Substitutions in a minibinder against a Desulfovibrio LprI family protein

The target is a lysozyme inhibitor LprI family protein from Desulfovibrio, and the sequence shown may be a single domain of it.

Target sequence: MNPPTGSQSTAPDADQDDFSPAQADSLFSPAYQACMDRAAGVTTDMQDCIAAELERLEKVIALKQVALAPVLGEERAKSLHEAVVAWESLRKNGSSAMYDPDGGTLSPLIASMWYLEQTARMAQWLNNLGENAE

Starting minibinder: QSIEEYAKIILSRLKRLIDVVDEEEMEEAIRIAKDAMRREADDDDDDIYEDFLDELEEIWEEYKRRRRQ

Predicted complex (target, then binder):
Amino acid sequence: MNPPTGSQSTAPDADQDDFSPAQADSLFSPAYQACMDRAAGVTTDMQDCIAAELERLEKVIALKQVALAPVLGEERAKSLHEAVVAWESLRKNGSSAMYDPDGGTLSPLIASMWYLEQTARMAQWLNNLGENAE
Amino acid sequence: QSIEEYAKIILSRLKRLIDVVDEEEMEEAIRIAKDAMRREADDDDDDIYEDFLDELEEIWEEYKRRRRQ
């Protein structure tokens, strides 16, 4: 790594570090990450962390949809509306597909984490859409 | 395509905020919605804009009613 001259270390490949794994890991708030660390694998505590982060992200998504209307204008706002409606169905049904009724207590957790990840990615997309439209 | 459809989309998104946002956020969202409609409405759309403002007031009254509860 390095260096303030690029802030690189000698171990990791720079091209790899420029790319998605770190960005995917930052989809969630520091509060969520701390909450999950404190949960220490306890499923009910992890579900509480997921619920709190979902509340935060759904508020971001809801507010951003209103904020984007004037930025996008009439035709693009309609396209966004239809995309969000389809996405809501995808998130719900995809989470249901992730749930294995025979999978014990981990199965609901896996479905909830997938649901949360989809929610975080939507929030990220809407934030990026607003920046590019400006 | 029509400004009526645009208004309906904006109003439907505002209604989804009622249970989600605090009062300051709701007031800001309503302001943004008014500005969005003002940008698209022309002189021939005054009645549509007035109807939109009436529906906004109903949404605001519903927000306040749910918060009293």

Every complex described here is a computed model, and the binding outcomes are predictions drawn from those models, not measurements.

1. E5S+Y6F+E25A ranks far lower than the starting design, the first incumbent. In that design, binder E5 on helix 1 and E25 on helix 2 form salt bridges with target K78 and K59, respectively. Binder Y6 hydrogen-bonds to the backbone of target A69 and lies against G73, E74 and A77. The mutant removes both carboxylates and the tyrosine hydroxyl, and it cannot be placed reliably on the target. Any of these deletions could be responsible.

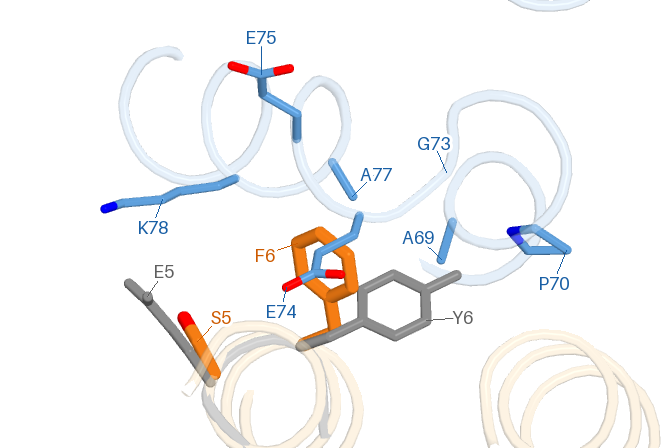
Y6F and E5S are superposed on the incumbent's pose near target A69, E74 and K78, with old side chains in gray, new ones in orange and target residues in blue. Dashes in these pictures mark polar contacts in a single prediction; the text counts only contacts that most of the models share.

2. S12P+R16E+A36R gives a large predicted loss. In the incumbent, binder S12 grazes target H81, R16 pairs with target E88, and A36 on helix 2 rests on target P70. The mutant's binding mode is uncertain, and each substitution offers a plausible cause: proline disrupts helix 1, glutamate puts a like charge opposite E88, and arginine needs far more room than alanine.

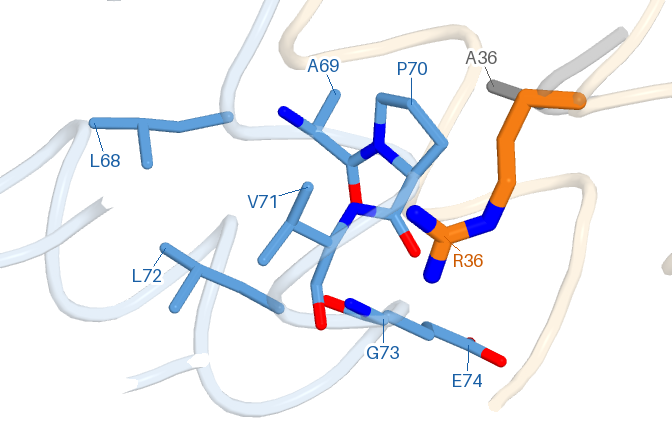
A36R is superposed on the incumbent's pose beside target A69, P70 and V71.

3. I9H ranks lower. Binder I9, on helix 1, sits against target K78 and H81, and histidine keeps the same neighbors. Nearby, binder R13 loses its hydrogen bond to H81. The contacts change little, but a flat, polar ring may fit the lysine's hydrocarbon stem and the target's histidine less well than an aliphatic side chain does.

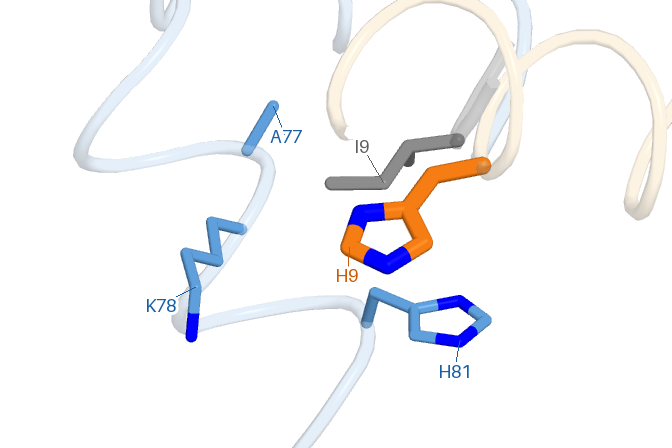
I9H is shown with target A77, K78 and H81.

4. Y6S+L14T+A36E produces a predicted loss. Serine at binder position 6 hydrogen-bonds to target E74 but gives up the tyrosine's backbone bond and broad ring contact. Threonine at 14 lacks leucine's contact with target V66, and glutamate at 36 only brushes target A69 and P70. Binder R13 meets V66 but loses its hydrogen bonds to target Q65 and H81. The loss probably reflects poorer nonpolar coverage, though no single substitution can be blamed.

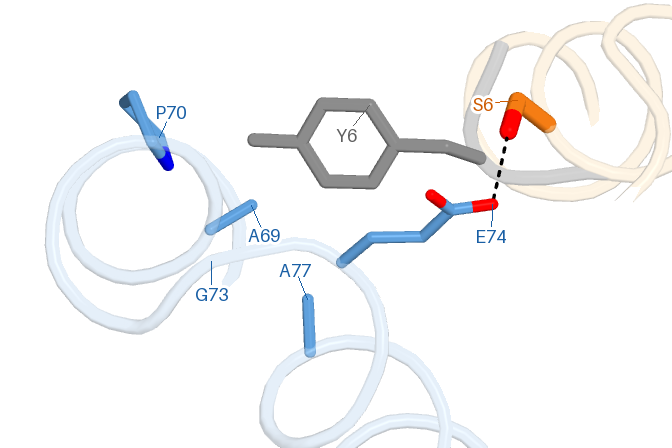
Y6S is shown with target A69, G73, E74 and A77.

5. S2V+R13V+L17I+R39F ranks far below the incumbent. There, binder S2 just reaches target E74, R13 hydrogen-bonds to target Q65 and H81, L17 nestles among target A62, L63 and V66, and R39 bonds to the backbone of target P70. The mutant yields no dependable model of the complex. It adds three β-branched residues to helix 1, which may weaken the helix or alter its fit.

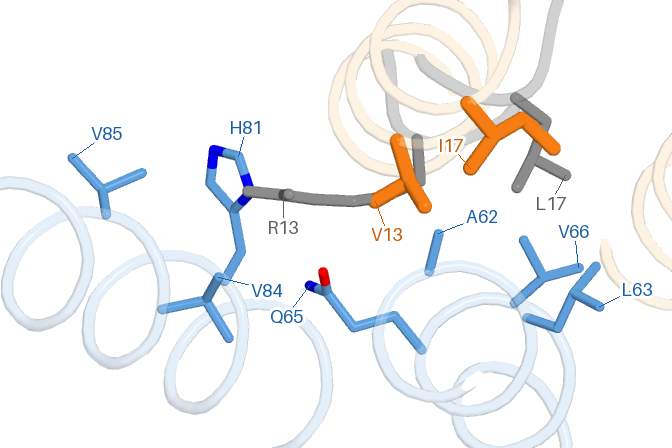
R13V and L17I are shown with target A62, L63, Q65, V66 and H81.

6. With R16D+L17G+E25Y+A36M, the predicted loss is large. The substitutions remove the binder's salt bridges to target E88 and K59, delete the leucine that covers target A62, L63 and V66, and enlarge the residue facing target P70. Glycine also favors a helix poorly. The mutant's position on the target is unresolved, so these possible costs cannot be separated.

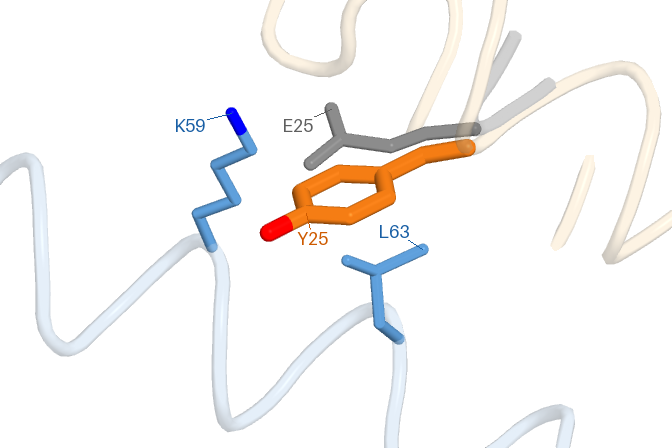
E25Y is superposed on the incumbent's pose next to target K59 and L63.

7. V21W alone ranks far lower. Binder V21 lies in the loop between helices 1 and 2, where it touches target K59 and L63. With tryptophan, no trustworthy binding mode emerges. The likely explanation is that this site suits a compact nonpolar residue, and that an indole either crowds the target or distorts the loop.

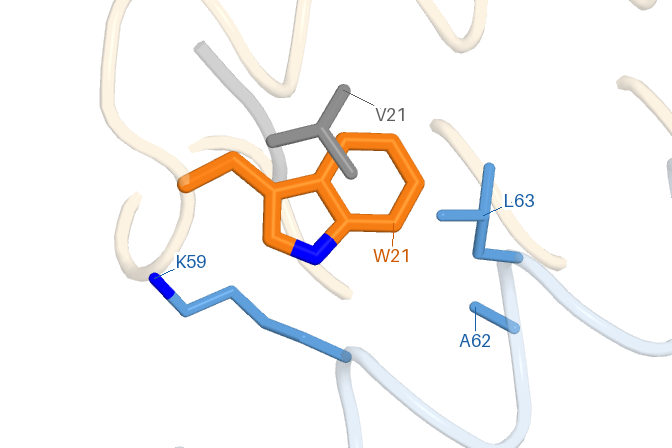
V21W is shown with target K59, A62 and L63.

8. S12I gives a predicted gain and becomes the incumbent. Serine at this helix 1 position makes only marginal contact with target H81, whereas isoleucine settles against it. Because the substitution is made alone, the gain belongs to it. A larger nonpolar side chain probably helps by covering more of the histidine ring, alongside binder I9.

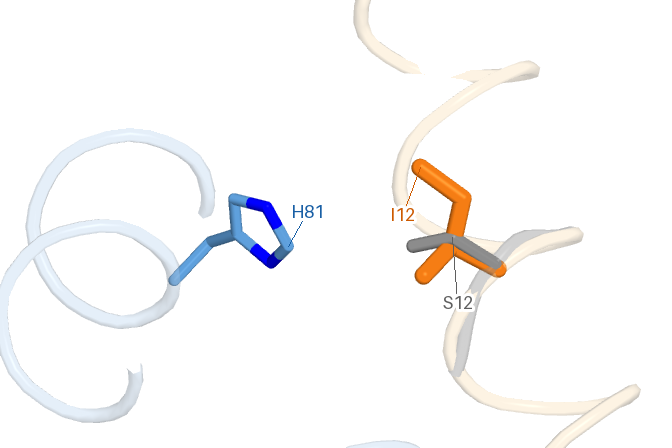
S12I is shown with target H81.

9. I9L+L14I+R16E+A36L brings a large predicted loss. The substitutions at binder positions 9 and 14 reshape the side chains that meet target K78, H81 and V66, and leucine adds bulk opposite target P70. R16E again reverses the charge facing target E88. That reversal is a reasonable suspect, but the mutant has no well-defined placement from which to judge it.

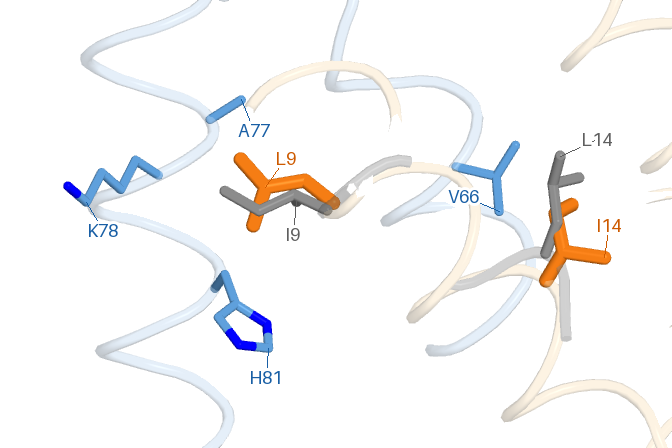
I9L and L14I are shown with target V66, A77, K78 and H81.

10. Q1H+Y6N+R16K+E40L ranks much lower. In the incumbent, binder Q1 touches target E75, Y6 spans target A69, G73, E74 and A77, R16 pairs with target E88, and E40 lies close to the like charge of target E74. The mutant's docking is uncertain. Keeping a positive charge at 16 and removing a negative one at 40 do not suffice here, possibly because asparagine cannot replace the tyrosine ring.

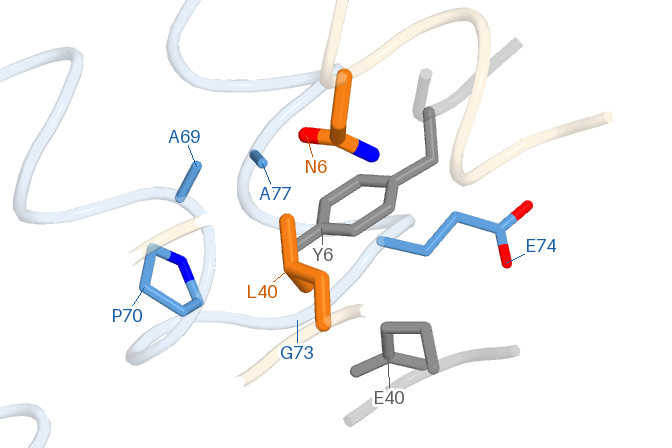
Y6N and E40L are shown with target A69, P70, G73, E74 and A77.

11. R13L+V20I+R38K gives a large predicted gain, and all three substitutions pass into the new incumbent. Leucine at binder position 13 gives up arginine's hydrogen bonds to target Q65 and H81, stays against Q65 and adds contact with target V66. Isoleucine at 20 meets target K59 as valine did, and neither residue at 38 engages the target consistently. Binder I10 and E25 lose close packing with target A69 and K59, respectively. R13L is the likeliest contributor, since it puts a helix-favoring nonpolar residue beside V66, but it is not tested alone. The arginine's hydrogen bonds are evidently dispensable in this combination.

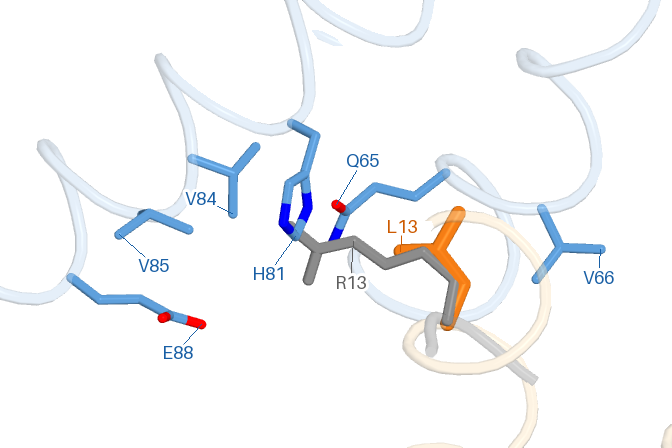
R13L is shown with target Q65, V66 and H81.

12. I3F+D44E+D46E ranks far lower than the new incumbent. The backbone hydrogen bond between binder residue 3 and target E74 disappears, and the phenylalanine finds no lasting contact. Binder positions 44, in a loop, and 46, on helix 3, stay clear of the target. Binder E25 regains packing with target K59, while I32 loses it with target V66. These modest shifts do not explain so large a drop.

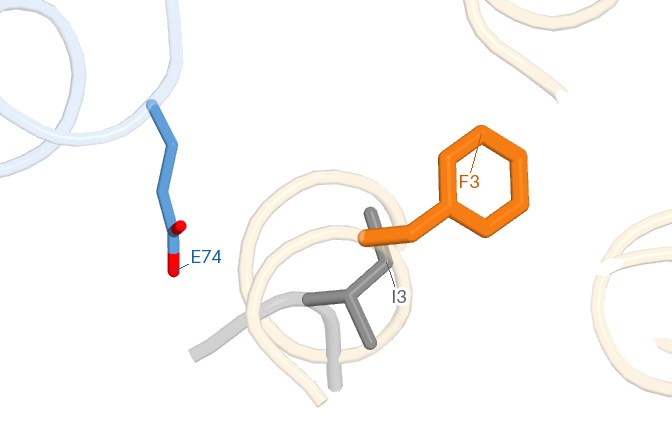
I3F is shown with target E74.

13. R16F on its own causes a large predicted loss. Arginine at this helix 1 position forms a salt bridge with target E88, while phenylalanine makes no consistent contact with the target. This isolates a position previously changed only in combination. It suggests that the long, positively charged side chain matters, and that nonpolar bulk cannot stand in for it.

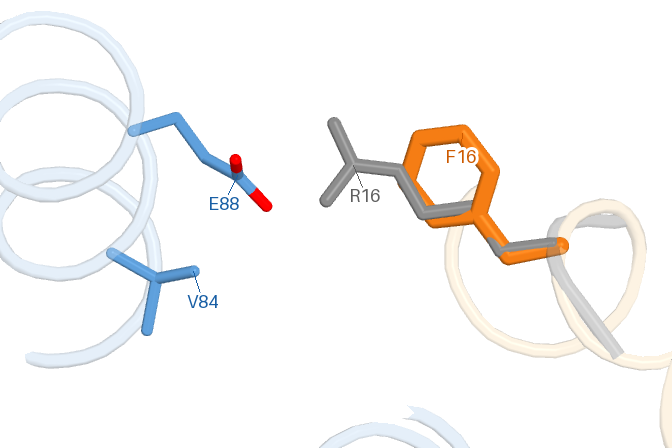
R16F is shown with target V84 and E88.

14. I3F+I10L+A33L+E40R ranks higher, and the whole set is carried forward. On binder helix 2, leucine at 33 reaches target V66, which alanine did not. Arginine at 40 removes a negative charge near target E74 and hydrogen-bonds to the backbone of target P70. On helix 1, F3 only skims E74, without the earlier backbone bond, and L10 stays as marginal to target A69 as isoleucine was. The helix 2 substitutions offer the most plausible explanation, although neither is isolated. I3F, also present in mutant 12, is at least tolerated here.

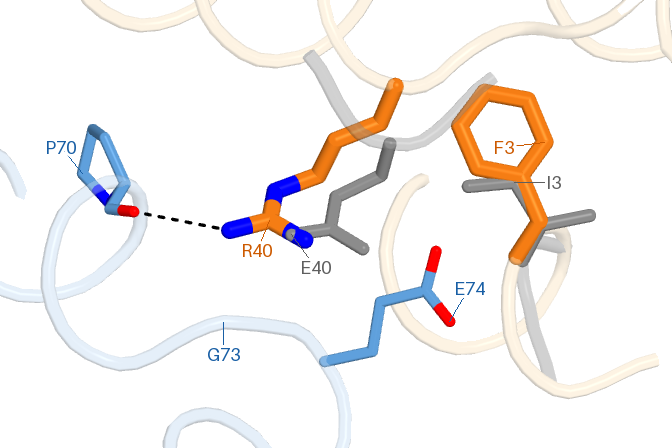
E40R and I3F are shown with target P70, G73 and E74.

15. For S2H+L17G+V21Y, the outcome is a large predicted loss. In the incumbent, binder S2 hydrogen-bonds to target E74, L17 covers target A62 and L63, and V21 also touches L63. The mutant cannot be positioned with confidence. Deleting the leucine side chain while placing another large aromatic in the loop probably spoils the fit around L63.

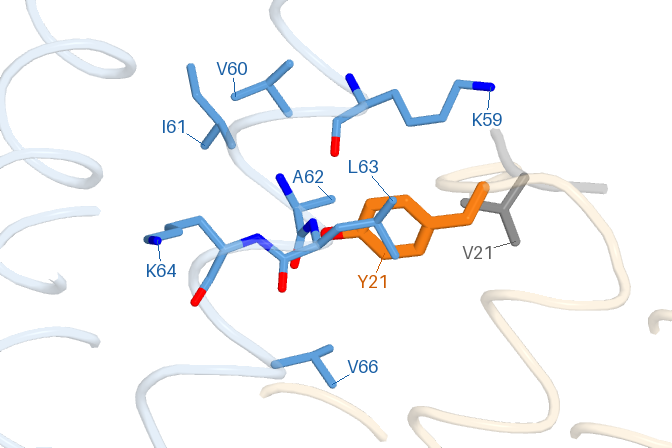
V21Y is superposed on the incumbent's pose near target K59, A62 and L63.

16. I9Y+V21D+L33M ranks far lower. Tyrosine at binder position 9 hydrogen-bonds to target Q65 and lies against A77 and H81, but no longer against K78. Aspartate at 21 trades valine's contact with target L63 for a like charge near target E55. Methionine at 33 still meets target V66, and binder I20 now touches L63. Charge repulsion and lost nonpolar contact may both contribute, and the added hydrogen bond does not make up the difference.

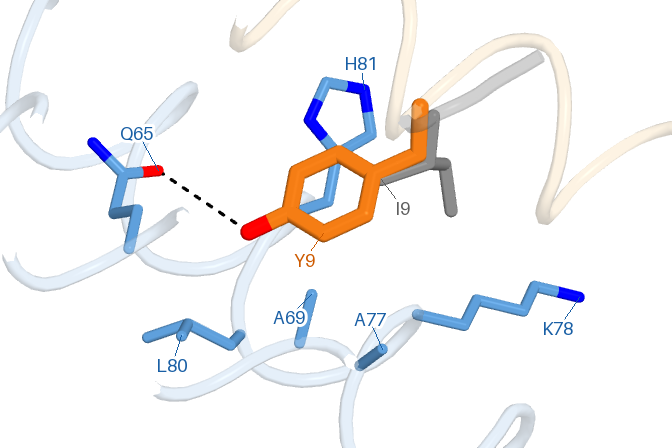
I9Y is shown with target Q65, A77, K78 and H81.

17. K8N+D35N+D46E ranks about level with the incumbent, which is retained. These binder positions lie on helices 1, 2 and 3, and none has a persistent target contact before or after substitution. The result fits their lack of an interface role. It also suggests that D46E is not, by itself, the cause of the loss in mutant 12.

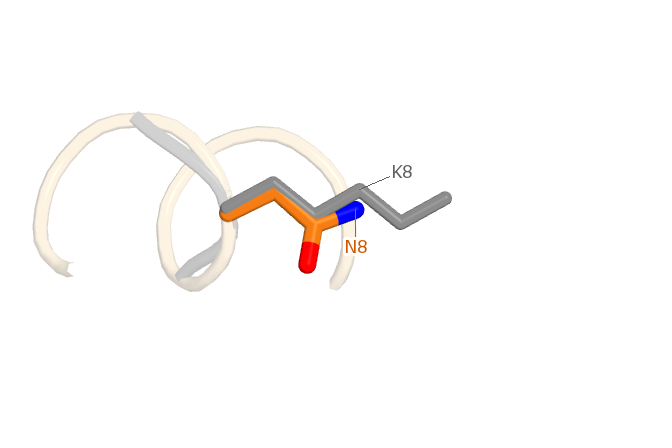
K8N is shown with no target residue near enough to draw.

18. F52L gives a large predicted loss. Neither side chain at this helix 3 position engages the target. Elsewhere, binder L17 gains contact with target V66, and R40 exchanges its bond to the target P70 backbone for a salt bridge with target E74. The contacts do not account for the size of the loss. F52 may support the binder's own fold, and through it the alignment of the interface helices.

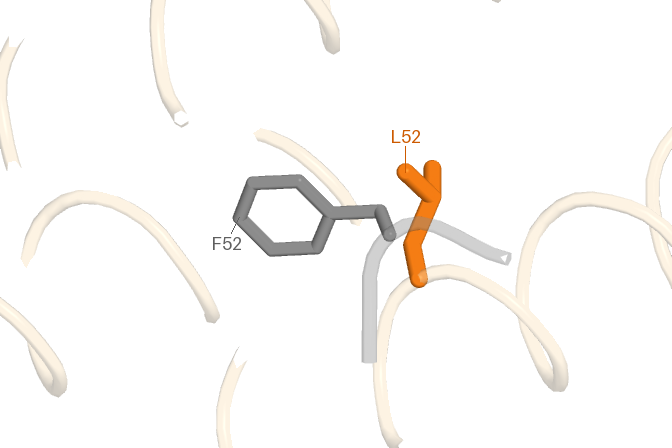
F52L is shown with no target residue within drawing range.

19. R16N+L17I+E25V+R40M falls far lower in the ranking. It removes the binder side chains that pair with target E88 and K59 and that bond to the backbone of target P70. It also changes the shape of the residue against target A62 and L63. No reliable arrangement of the complex results, which is consistent with losing polar anchors across the interface together.

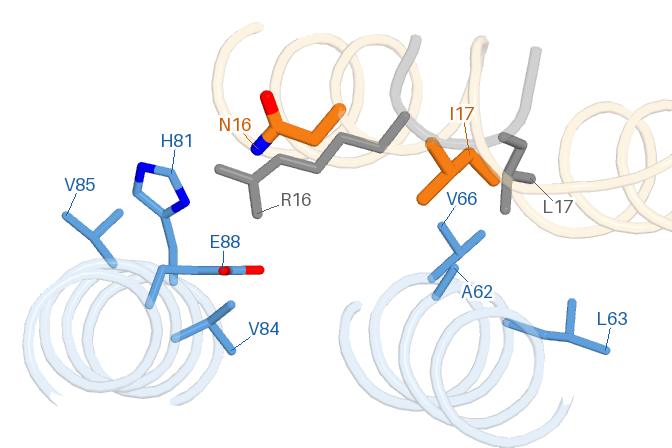
L17I and R16N are shown with target A62, L63, V66 and E88.

The best design overall is mutant 14, which ranks far higher than the start and has a confidently predicted interface. It carries I3F+I10L+S12I+R13L+V20I+A33L+R38K+E40R, accumulated through mutants 8, 11 and 14.

Final sequence: QSFEEYAKILLILLKRLIDIVDEEEMEEAIRILKDAMKRRADDDDDDIYEDFLDELEEIWEEYKRRRRQ

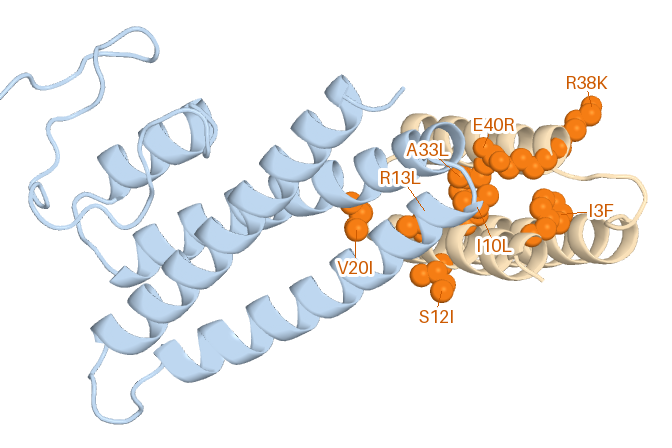
The final complex is shown with the target in pale blue, the binder in pale orange and the side chains that differ from the start as orange spheres.

The predictions favor a binder that covers this largely helical target surface with aliphatic side chains from helices 1 and 2. Binder L13, A29, I32 and L33 gather around target V66. Binder L17 covers target A62 and L63, with I20 against K59 and a compact V21 against L63. Binder I9 and I12 meet target H81, and I9 also lies along K78. Tyrosine at binder position 6 supplies both a ring against target A69, E74 and A77 and a hydrogen bond to the A69 backbone. A small residue at 36 appears to suit target P70, although its replacements are tested only in combination.

Around this nonpolar center, the favored design has complementary polar groups: binder R16 opposite target E88, E5 opposite K78, E25 opposite K59, S2 bonded to E74 and R40 bonded to the P70 backbone. Of these, only R16 is supported by a single substitution.

The single substitutions argue against histidine at binder position 9, phenylalanine at 16, tryptophan at 21 and leucine in place of F52, even though F52 is outside the interface. The combined mutants add weaker warnings against acidic residues at 16 or 21, glycine at 17, proline within helix 1 and loss of the tyrosine at 6. An extra hydrogen bond does not ensure a predicted gain. The models favor well-fitted nonpolar contact around target V66 and H81, with the flanking salt bridges preserved.